# Designing a minibinder for a GyrI-like domain

The target is a GyrI-like small molecule binding domain-containing protein from Actinomycetota, possibly just one domain of it. The site combines an exposed strand edge with a neighboring, largely hydrophobic helix face.

Target sequence: MKMRPLEPPEDIQKMAESGGAGIKTVPAREVAYLVHKGPHSGLQDSFLKLMRWISENGYELMGPGEAVFHNDTITVKSEDDLITELRFPVRKKE

Starting binder, 92 residues: QLRIIFYYPPGIGRVLKRAEEKSNEEFQEAAREIAREYVRRAKENGLSTIVVSPREVKERFRRGFSLSSLSREDLDILVLLVIMALLIFAFQ

This is the structural model for those sequences.
């Protein structure tokens, strides 16, 4: 049977207390993103487009999504200059 | 820098498809009201990050809408609608 490795040894805590260091291999992690330029009223369509792209290209979500508002309506001359980034950590389905 | 962090229920692709098909004005108004509550709280506490969790959205809905029995799918659609409402007006 292929199970998870045996439970971490009791000594893992002892290694951490002694400042143990090492290298381990972890799965690569990708972020699907879309940079939206324009009014916030268009973000719903951009959100849906990105989510459809993720699904159609065989990716699955790996954690919470994030929207980053890089500037705001106080600092821009026009809503057309607003920059919002949508980010979703993803993994390709196998 | 202003940010929204959204946690999703599993199977969001199916929920998105159902949300696009389902048009319910009462549902959308409920989502907007919950989104406004998130914004009010963020402003009152001087927060630059809004964190949306499905559990909190569902709890707030149950407090604002008595006795309605909703399926798990309906509640997941509500979470999505709250996120989309926040994208539009949280940082106006």
């Amino acid at each position: 049977m292929k199970m998870r490795p045996l439970e971490p040894p009791e000594d893992i805590q002892k290694m951490a207390e002694s400042g143990g260091a090492g290298i381990k291999t972890v799965p690569a992690r990708e972020v699907a993103y879309l940079v939206h330029k324009g009014p916030h009223s268009g973000l719903q369509d951009s959100f849906l487009k990105l989510m459809r792209w993720i699904s159609e290209n065989g990716y699955e979500l790996m954690g919470p999504g994030e929207a980053v508002f890089h500037n705001d309506t106080i600092t821009v001359k026009s809503e057309d200059d607003l920059i919002t980034e949508l980010r979703f950590p993803v993994r390709k389905k196998e | 820098q202003l940010r929204i962090i959204f946690y999703y229920p599993p199977g969001i692709g199916r929920v998105l498809k159902r949300a696009e098909e389902k048009s319910n004005e009462e549902f959308q108004e409920a989502a907007r009201e919950i989104a406004r509550e998130y914004v009010r709280r963020a402003k009152e506490n001087g927060l630059s990050t809004i964190v949306v969790s499905p559990r909190e959205v569902k709890e707030r809905f149950r407090r604002g809408f008595s006795l309605s029995s909703l399926s798990r799918e309906d509640l997941d659609i509500l979470v999505l609608l709250v996120i989309m409402a926040l994208l539009i007006f949280a940082f106006q």

The binder's first strand pairs with the target's Gly65, Ala67 and Phe69, while its first and fourth helices cover the target's Leu43, Phe47, Leu48 and Met51.

All structures and effects on binding here are a model's predictions, not measurements. Each trial changes binder residues in the best design so far, and the changes carry forward only if the result ranks higher.

## Trial 1: Phe6Gln and Ile12Tyr

Phe6, on the binder's strand, hydrogen-bonds to the target's Gly65 through its backbone and rests against Glu66 and Phe88. Ile12, in the first helix, touches the target's Met51. The model says these changes greatly weaken the interface.

No reliable pose emerges. Trading a ring for a polar amide, or crowding Met51 with tyrosine, could each be responsible.

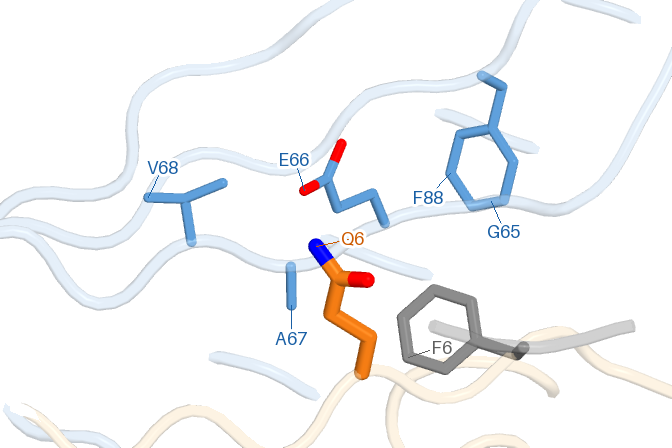
Phe6Gln overlaid on the earlier pose near the target's Gly65, Glu66 and Phe88, with the old side chain gray, the new one orange and target residues blue. In every panel, a dashed line is a polar contact in that particular model; the text counts only contacts that most of the models share.

## Trial 2: Arg3Asp and Phe6Met

Arg3, also on the strand, forms a salt bridge with the target's Glu66 and leans on Val68. Phe6 lies against the target's Phe88. Together, the changes make the binder's predicted binding far worse.

The model cannot place it confidently. Aspartate puts a negative charge near Glu66, and methionine, though hydrophobic, lacks phenylalanine's flat face.

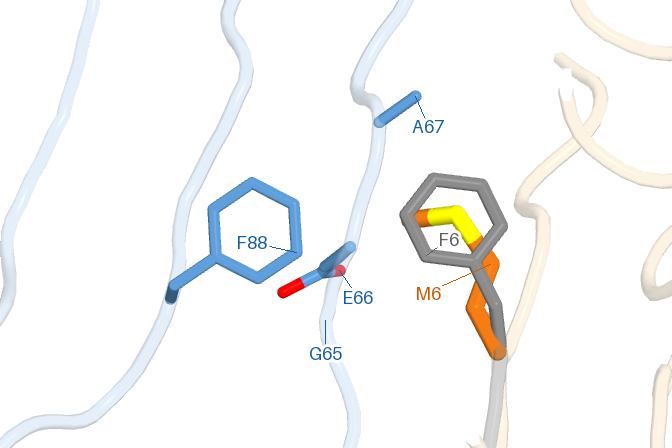
Phe6Met overlaid on the earlier pose, near the target's Gly65, Glu66 and Phe88.

## Trial 3: Arg3Val and Phe6Trp

These changes replace the binder's charged partner for the target's Glu66 and enlarge the ring beside the target's Phe88. Versus the best design so far, this variant is predicted to bind much worse.

Val3 touches the target's Glu66 and Val68, and Trp6 keeps the backbone bond while adding the target's Phe47 and Ala67. The extra packing may not repay the lost salt bridge, or tryptophan may be too bulky.

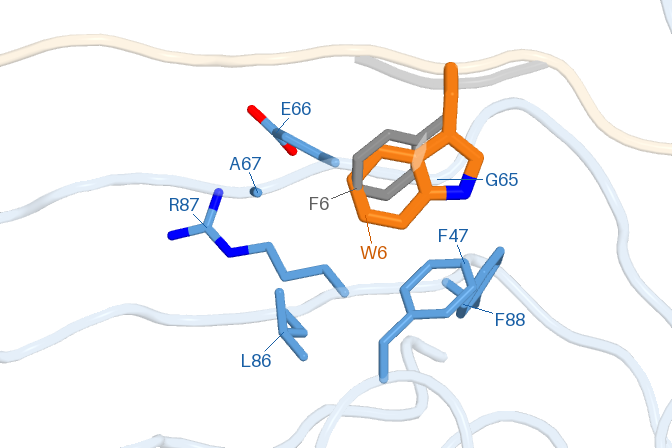
Phe6Trp among the target's Phe47, Gly65, Ala67 and Phe88, with the old binder overlaid on the new pose.

## Trial 4: Leu16Ile and Leu87Asp

Leu16, in the first helix, meets the target's Phe47 and Leu48. Leu87, in the fourth, meets the target's Leu43 and Phe47. I read the prediction as a large loss for binding.

There is no dependable pose. Aspartate is the likelier culprit, since burying a charge among hydrophobic side chains is costly.

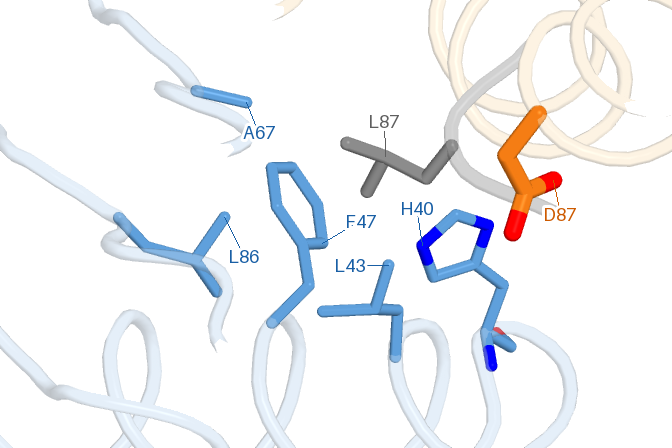
Leu87Asp overlaid on the earlier pose, near the target's Leu43 and Phe47.

## Trial 5: Leu2Trp and Ile88Asn

Leu2 pairs its backbone with the target's Phe69, and Ile88, in the fourth helix, rests on the target's Ser41. In this binder, the changes reduce predicted binding.

Trp2 keeps the pairing and adds packing on Phe69, and the binder's Met84 backbone gains a hydrogen bond to the target's Gln44. Asn88, however, only grazes the target's His40, Ser41 and Gln44, which may offset those gains.

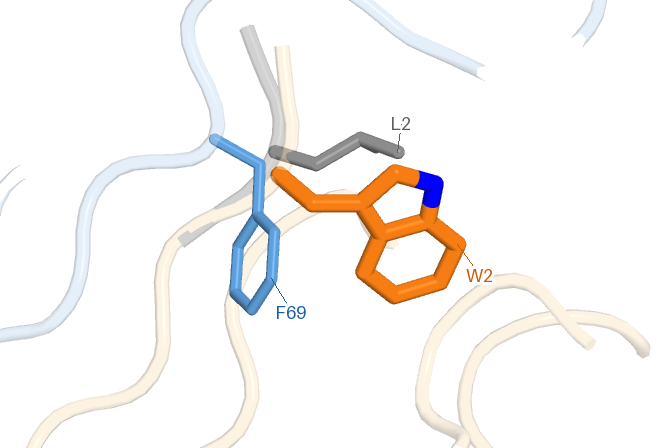
Leu2Trp beside the target's Phe69.

## Trial 6: Tyr8Asn and Ile12Thr

Tyr8, in the loop after the strand, sits against the target's Leu61 and Phe88, while Ile12 covers the target's Met51. Modelled binding worsens sharply.

No convincing complex forms in the model. Both replacements are smaller and more polar, probably leaving this hydrophobic patch poorly covered.

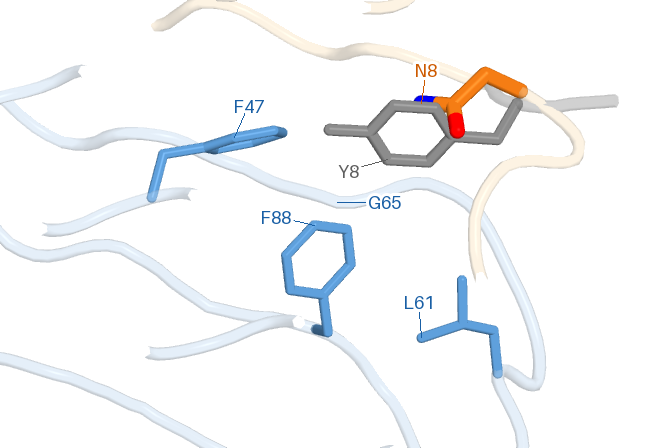
Tyr8Asn near the target's Phe47, Leu61 and Phe88.

## Trial 7: Phe6Asn and Gln92Thr

Phe6 lies across the target's Gly65, Glu66 and Phe88, whereas the terminal Gln92 just brushes the target's Thr73. According to the model, the pair severely weakens the interface.

The binder's placement is uncertain. Since Gln92 contributes so little contact, losing the ring is the more plausible cause.

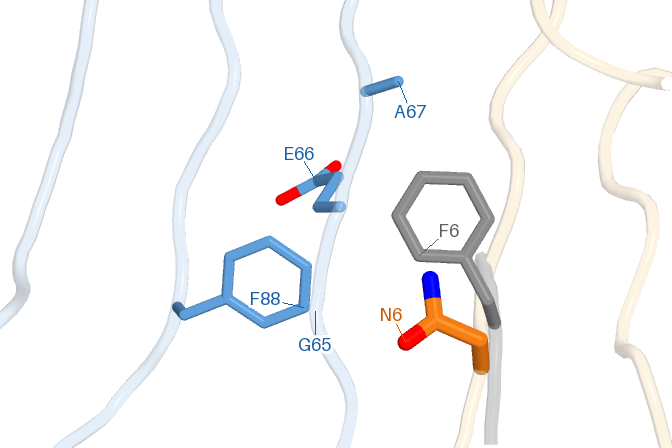
Phe6Asn near the target's Gly65, Glu66 and Phe88.

## Trial 8: Gln1Asn and Ile83Val

Gln1 touches the target's Val68 and hydrogen-bonds to His70. Ile83, in the fourth helix, has no consistent target contact. These changes make the design a much poorer binder in the prediction.

Asn1 touches His70 without the hydrogen bond and leaves Val68, while Val83 meets the target's Phe47. The binder's Ile88 also leaves the target's Ser41. These modest shifts do not explain so large a drop.

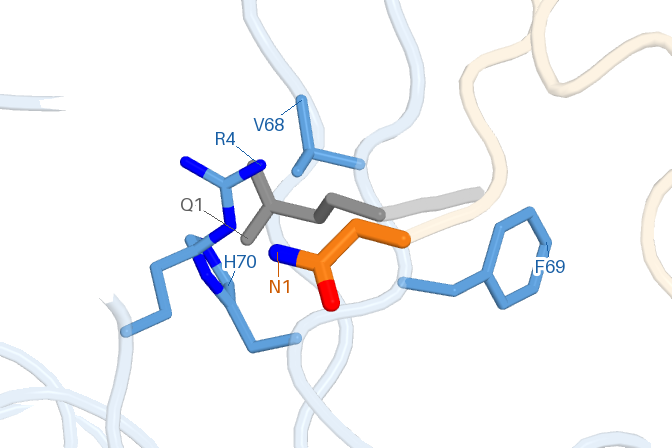
Gln1Asn near the target's Val68, Phe69 and His70.

## Trial 9: Ile5Val and Tyr7Leu

Both strand residues, Ile5 and Tyr7, rest on the target's Pro64. Compared with the best design so far, the variant is expected to bind far worse.

Leu7 still reaches Pro64, but Val5 only skims it, and the binder's Ile88 loses the target's Ser41. Smaller side chains may cover the proline less well.

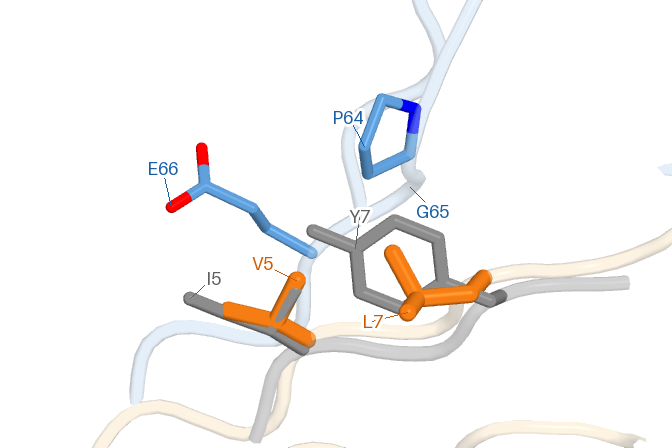
Ile5Val and Tyr7Leu near the target's Pro64, Gly65 and Glu66.

## Trial 10: Ile5Asp and Tyr8Met

Ile5 contacts the target's Pro64, and Tyr8 the target's Leu61 and Phe88. As I see it, the computed result is a heavy loss for binding.

Met8 keeps both partners and adds the target's Met51. Asp5, though, lands near the target's Glu66, and the binder's Arg3 slips off the target's Val68. Repulsion between the acids is the likely problem.

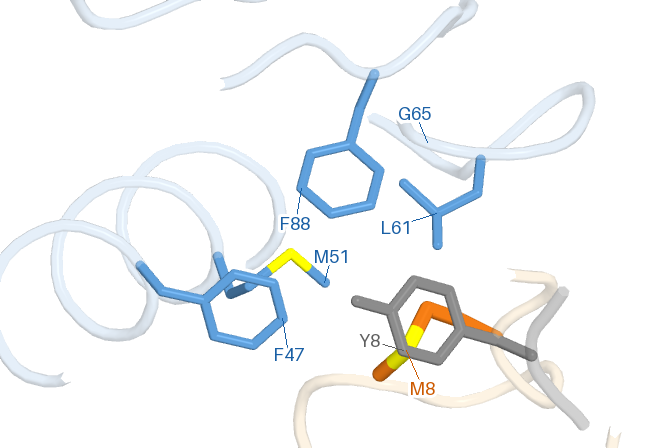
Tyr8Met among the target's Met51, Leu61 and Phe88.

## Trial 11: Arg3Leu and Phe6Ile

Arg3 pairs with the target's Glu66, and Phe6 sits against the target's Phe88. Here, the changes cut predicted binding steeply.

The model finds no trustworthy pose. Hydrophobicity alone seems insufficient, as leucine cannot form a salt bridge and isoleucine lacks a ring's shape.

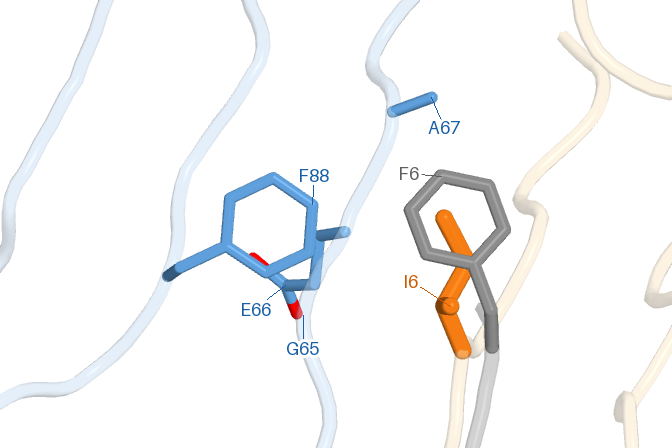
Phe6Ile near the target's Gly65, Glu66 and Phe88.

## Trial 12: Gln1Pro and Ile88Thr

Gln1 contacts the target's Val68 and His70, and Ile88 the target's Ser41. Predicted binding improves, and both changes carry forward.

Pro1 stays on Val68 without the His70 hydrogen bond, while Thr88 hydrogen-bonds to the target's Gln44. The binder's Met84 backbone also bonds to Gln44, and its Tyr8 to the target's Gly65 backbone. Threonine's hydroxyl may suit this polar edge, engaging Gln44 where asparagine did not, though proline could share the credit.

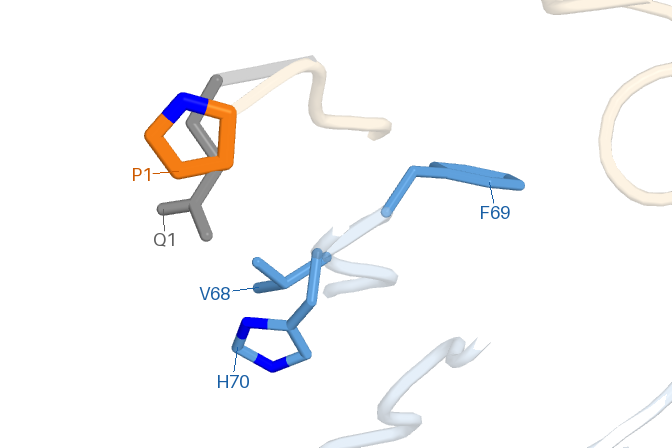
Gln1Pro near the target's Val68, Phe69 and His70.

## Trial 13: Arg3Gln and Ile83Glu

Arg3 bridges to the target's Glu66, and Ile83 now touches the target's Phe47. The model says this pair weakens the interface considerably.

The pose becomes unreliable. Glutamine gives up the charge pairing, while glutamate brings a charge to an aromatic surface, and either could hurt.

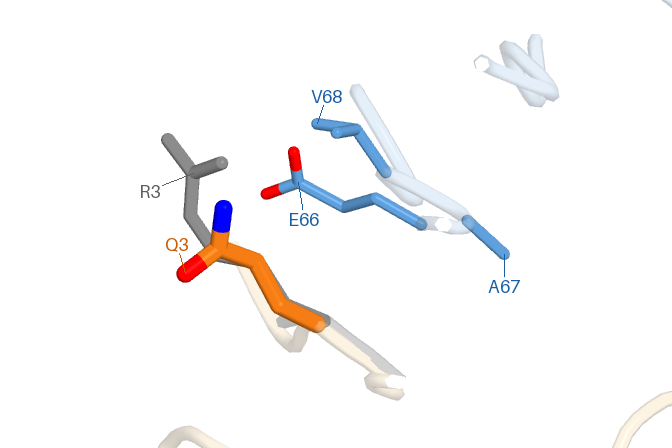
Arg3Gln overlaid on the earlier pose, near the target's Glu66, Ala67 and Val68.

## Trial 14: Arg3Asp and Phe91Ser

Arg3 contacts the target's Glu66 and Val68, and Phe91, near the binder's C terminus, lies against the target's Phe69. The changes leave the binder with far worse predicted binding.

Asp3 keeps Val68 and hydrogen-bonds to the Phe69 backbone, while Ser91 touches the target's His40. The salt bridge disappears, as does the binder's Leu2 pairing with Phe69, suggesting that this end of the strand has shifted.

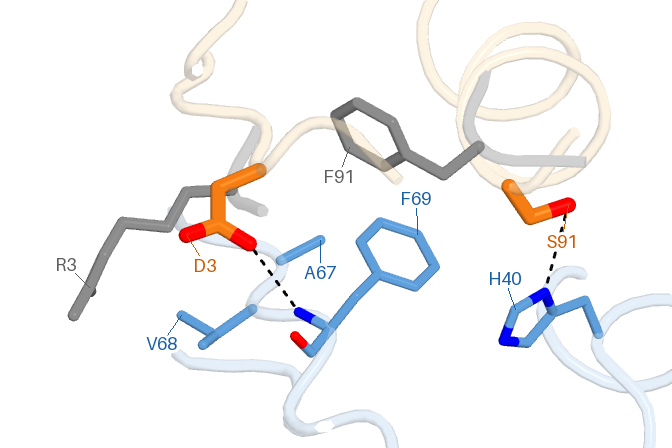
Arg3Asp and Phe91Ser near the target's His40, Val68 and Phe69, with the old binder overlaid on the new pose.

## Trial 15: Leu2Ile and Ile83Leu

Leu2 pairs with the target's Phe69 backbone, and Ile83 rests on the target's Phe47. Against the best design so far, this variant should bind much worse, by the model's estimate.

Ile2 keeps the pairing, but Leu83 hardly reaches Phe47. The binder's Pro1 loses the target's Val68, and its Tyr8 loses the target's Pro64 and the bond to Gly65. Why such mild swaps cost so much is unclear.

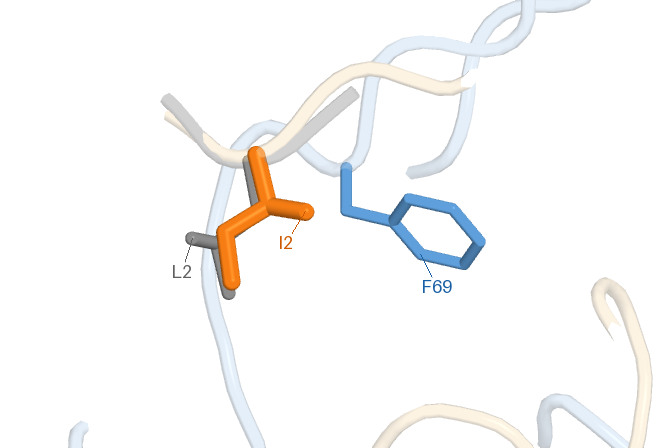
Leu2Ile beside the target's Phe69.

## Trial 16: Glu20Asp and Phe91Leu

Glu20, in the first helix, now forms a salt bridge with the target's Arg52, and Phe91 touches the target's Phe69. I take the prediction as a loss for binding.

Leu91 keeps Phe69 and adds the target's His40 and Asp72, but Asp20 makes no lasting contact. Aspartate has the same charge and is probably too short to reach Arg52.

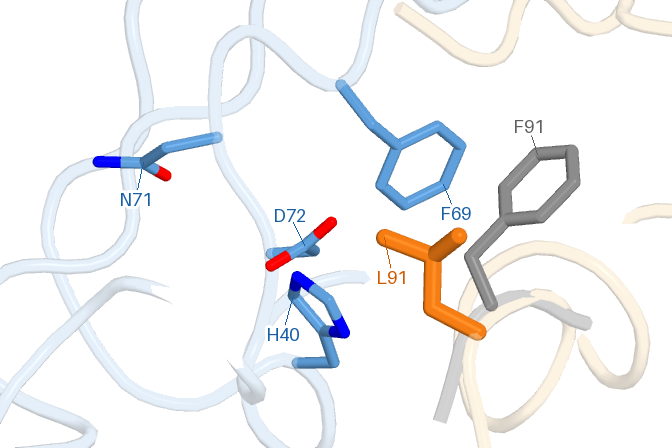
Phe91Leu among the target's His40, Phe69 and Asp72.

## Trial 17: Arg3Gln and Ile4Leu

Beside Arg3 and its salt bridge to the target's Glu66, Ile4 pairs with the target's Ala67 backbone and touches Phe69. In this design, the changes lower modelled binding.

Gln3 makes only glancing contact, and Leu4 keeps its backbone bond but loses Phe69. Strand pairing alone apparently does not make up for the side-chain contacts.

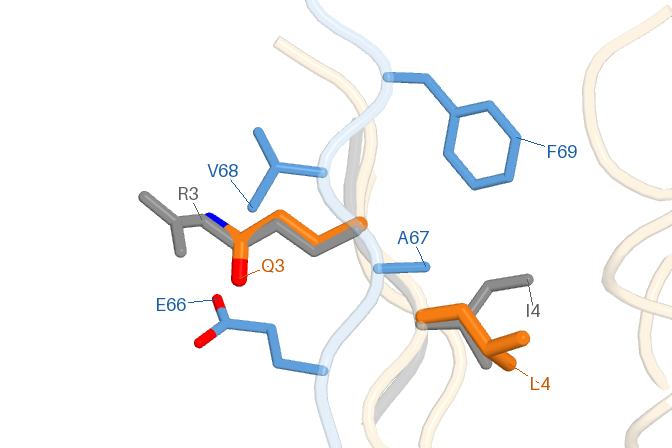
Arg3Gln and Ile4Leu near the target's Glu66, Ala67 and Phe69, with the old binder overlaid on the new pose.

## Trial 18: Tyr8Met and Leu16Ile

Tyr8 now touches the target's Leu61, Pro64, Gly65 and Phe88 and hydrogen-bonds to the Gly63 and Gly65 backbones. Leu16 now touches the target's Met51. Computed binding improves, and both changes are kept.

Met8 gives up the hydrogen bonds but reaches the target's Phe47 alongside Leu61 and Phe88. Ile16 spans the target's Leu48, Met51 and Arg52. Better hydrophobic packing is a plausible reason. Each change appeared earlier alongside a new aspartate, which points to those aspartates as the cause of the losses in trials 4 and 10.

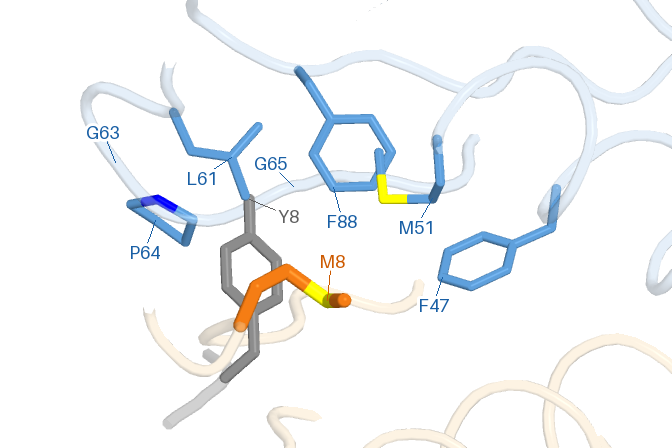
Tyr8Met among the target's Phe47, Leu61, Gly65 and Phe88.

## Trial 19: Ile4Val and Ile12Pro

Ile4 pairs with the target's Ala67 and touches Phe69, while Ile12 rests on the target's Met51. The model says these changes weaken the interface.

Val4 keeps the backbone bond but, like leucine, misses Phe69. Pro12 still touches Met51, though proline may disturb the helix. The binder's Pro1 and Phe6 also lose the target's Val68 and Ala67, respectively.

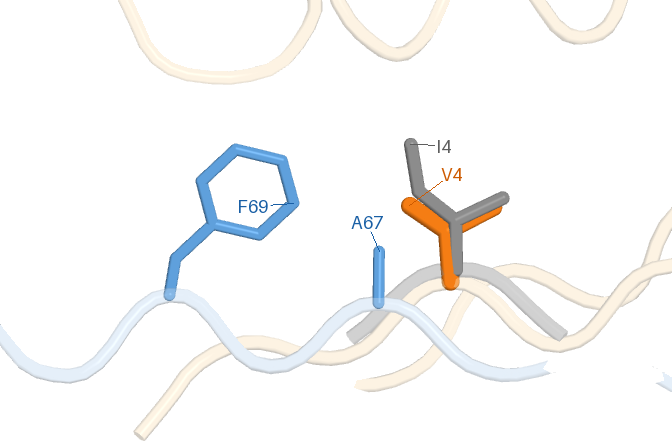
Ile4Val near the target's Ala67 and Phe69.

## The final design

The best design comes from trial 18 and carries Gln1Pro, Tyr8Met, Leu16Ile and Ile88Thr. Its interface is confidently modelled, and its predicted binding is far better than the starting design's.

Final sequence: PLRIIFYMPPGIGRVIKRAEEKSNEEFQEAAREIAREYVRRAKENGLSTIVVSPREVKERFRRGFSLSSLSREDLDILVLLVIMALLTFAFQ

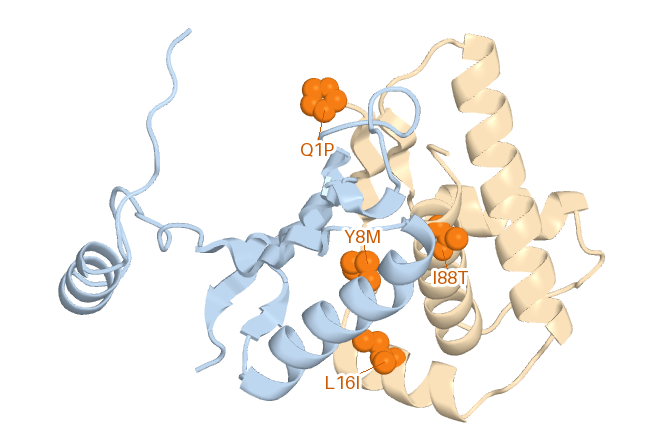
The final complex, with the target pale blue, the binder pale orange and the side chains that differ from the start as orange spheres.

## What this target wants

Because changes came in pairs, preferences at single positions are inferences. The predictions favor a strand whose positions 2, 4 and 6 pair with the target's Phe69, Ala67 and Gly65. On that strand, they favor arginine at 3 for the target's Glu66, isoleucine at 4 for Phe69, phenylalanine at 6 for Phe47 and Phe88, and Ile5 and Tyr7 over Pro64. Every variant replacing the binder's Arg3 or Phe6 ranks lower.

Around the target's Phe47, Leu48, Met51 and Leu61, the predictions favor hydrophobic cover from the binder's Met8, Ile12, Ile16, Leu80, Ile83, Met84 and Leu87. At the edges, they favor Pro1 on the target's Val68, Phe91 on its Phe69, Thr88 bonded to its Gln44, and a glutamate at 20 long enough to reach its Arg52.

They disfavor acids near the target's Glu66, charged or small polar side chains on the hydrophobic patch, and shortened side chains that fall out of reach of their partners.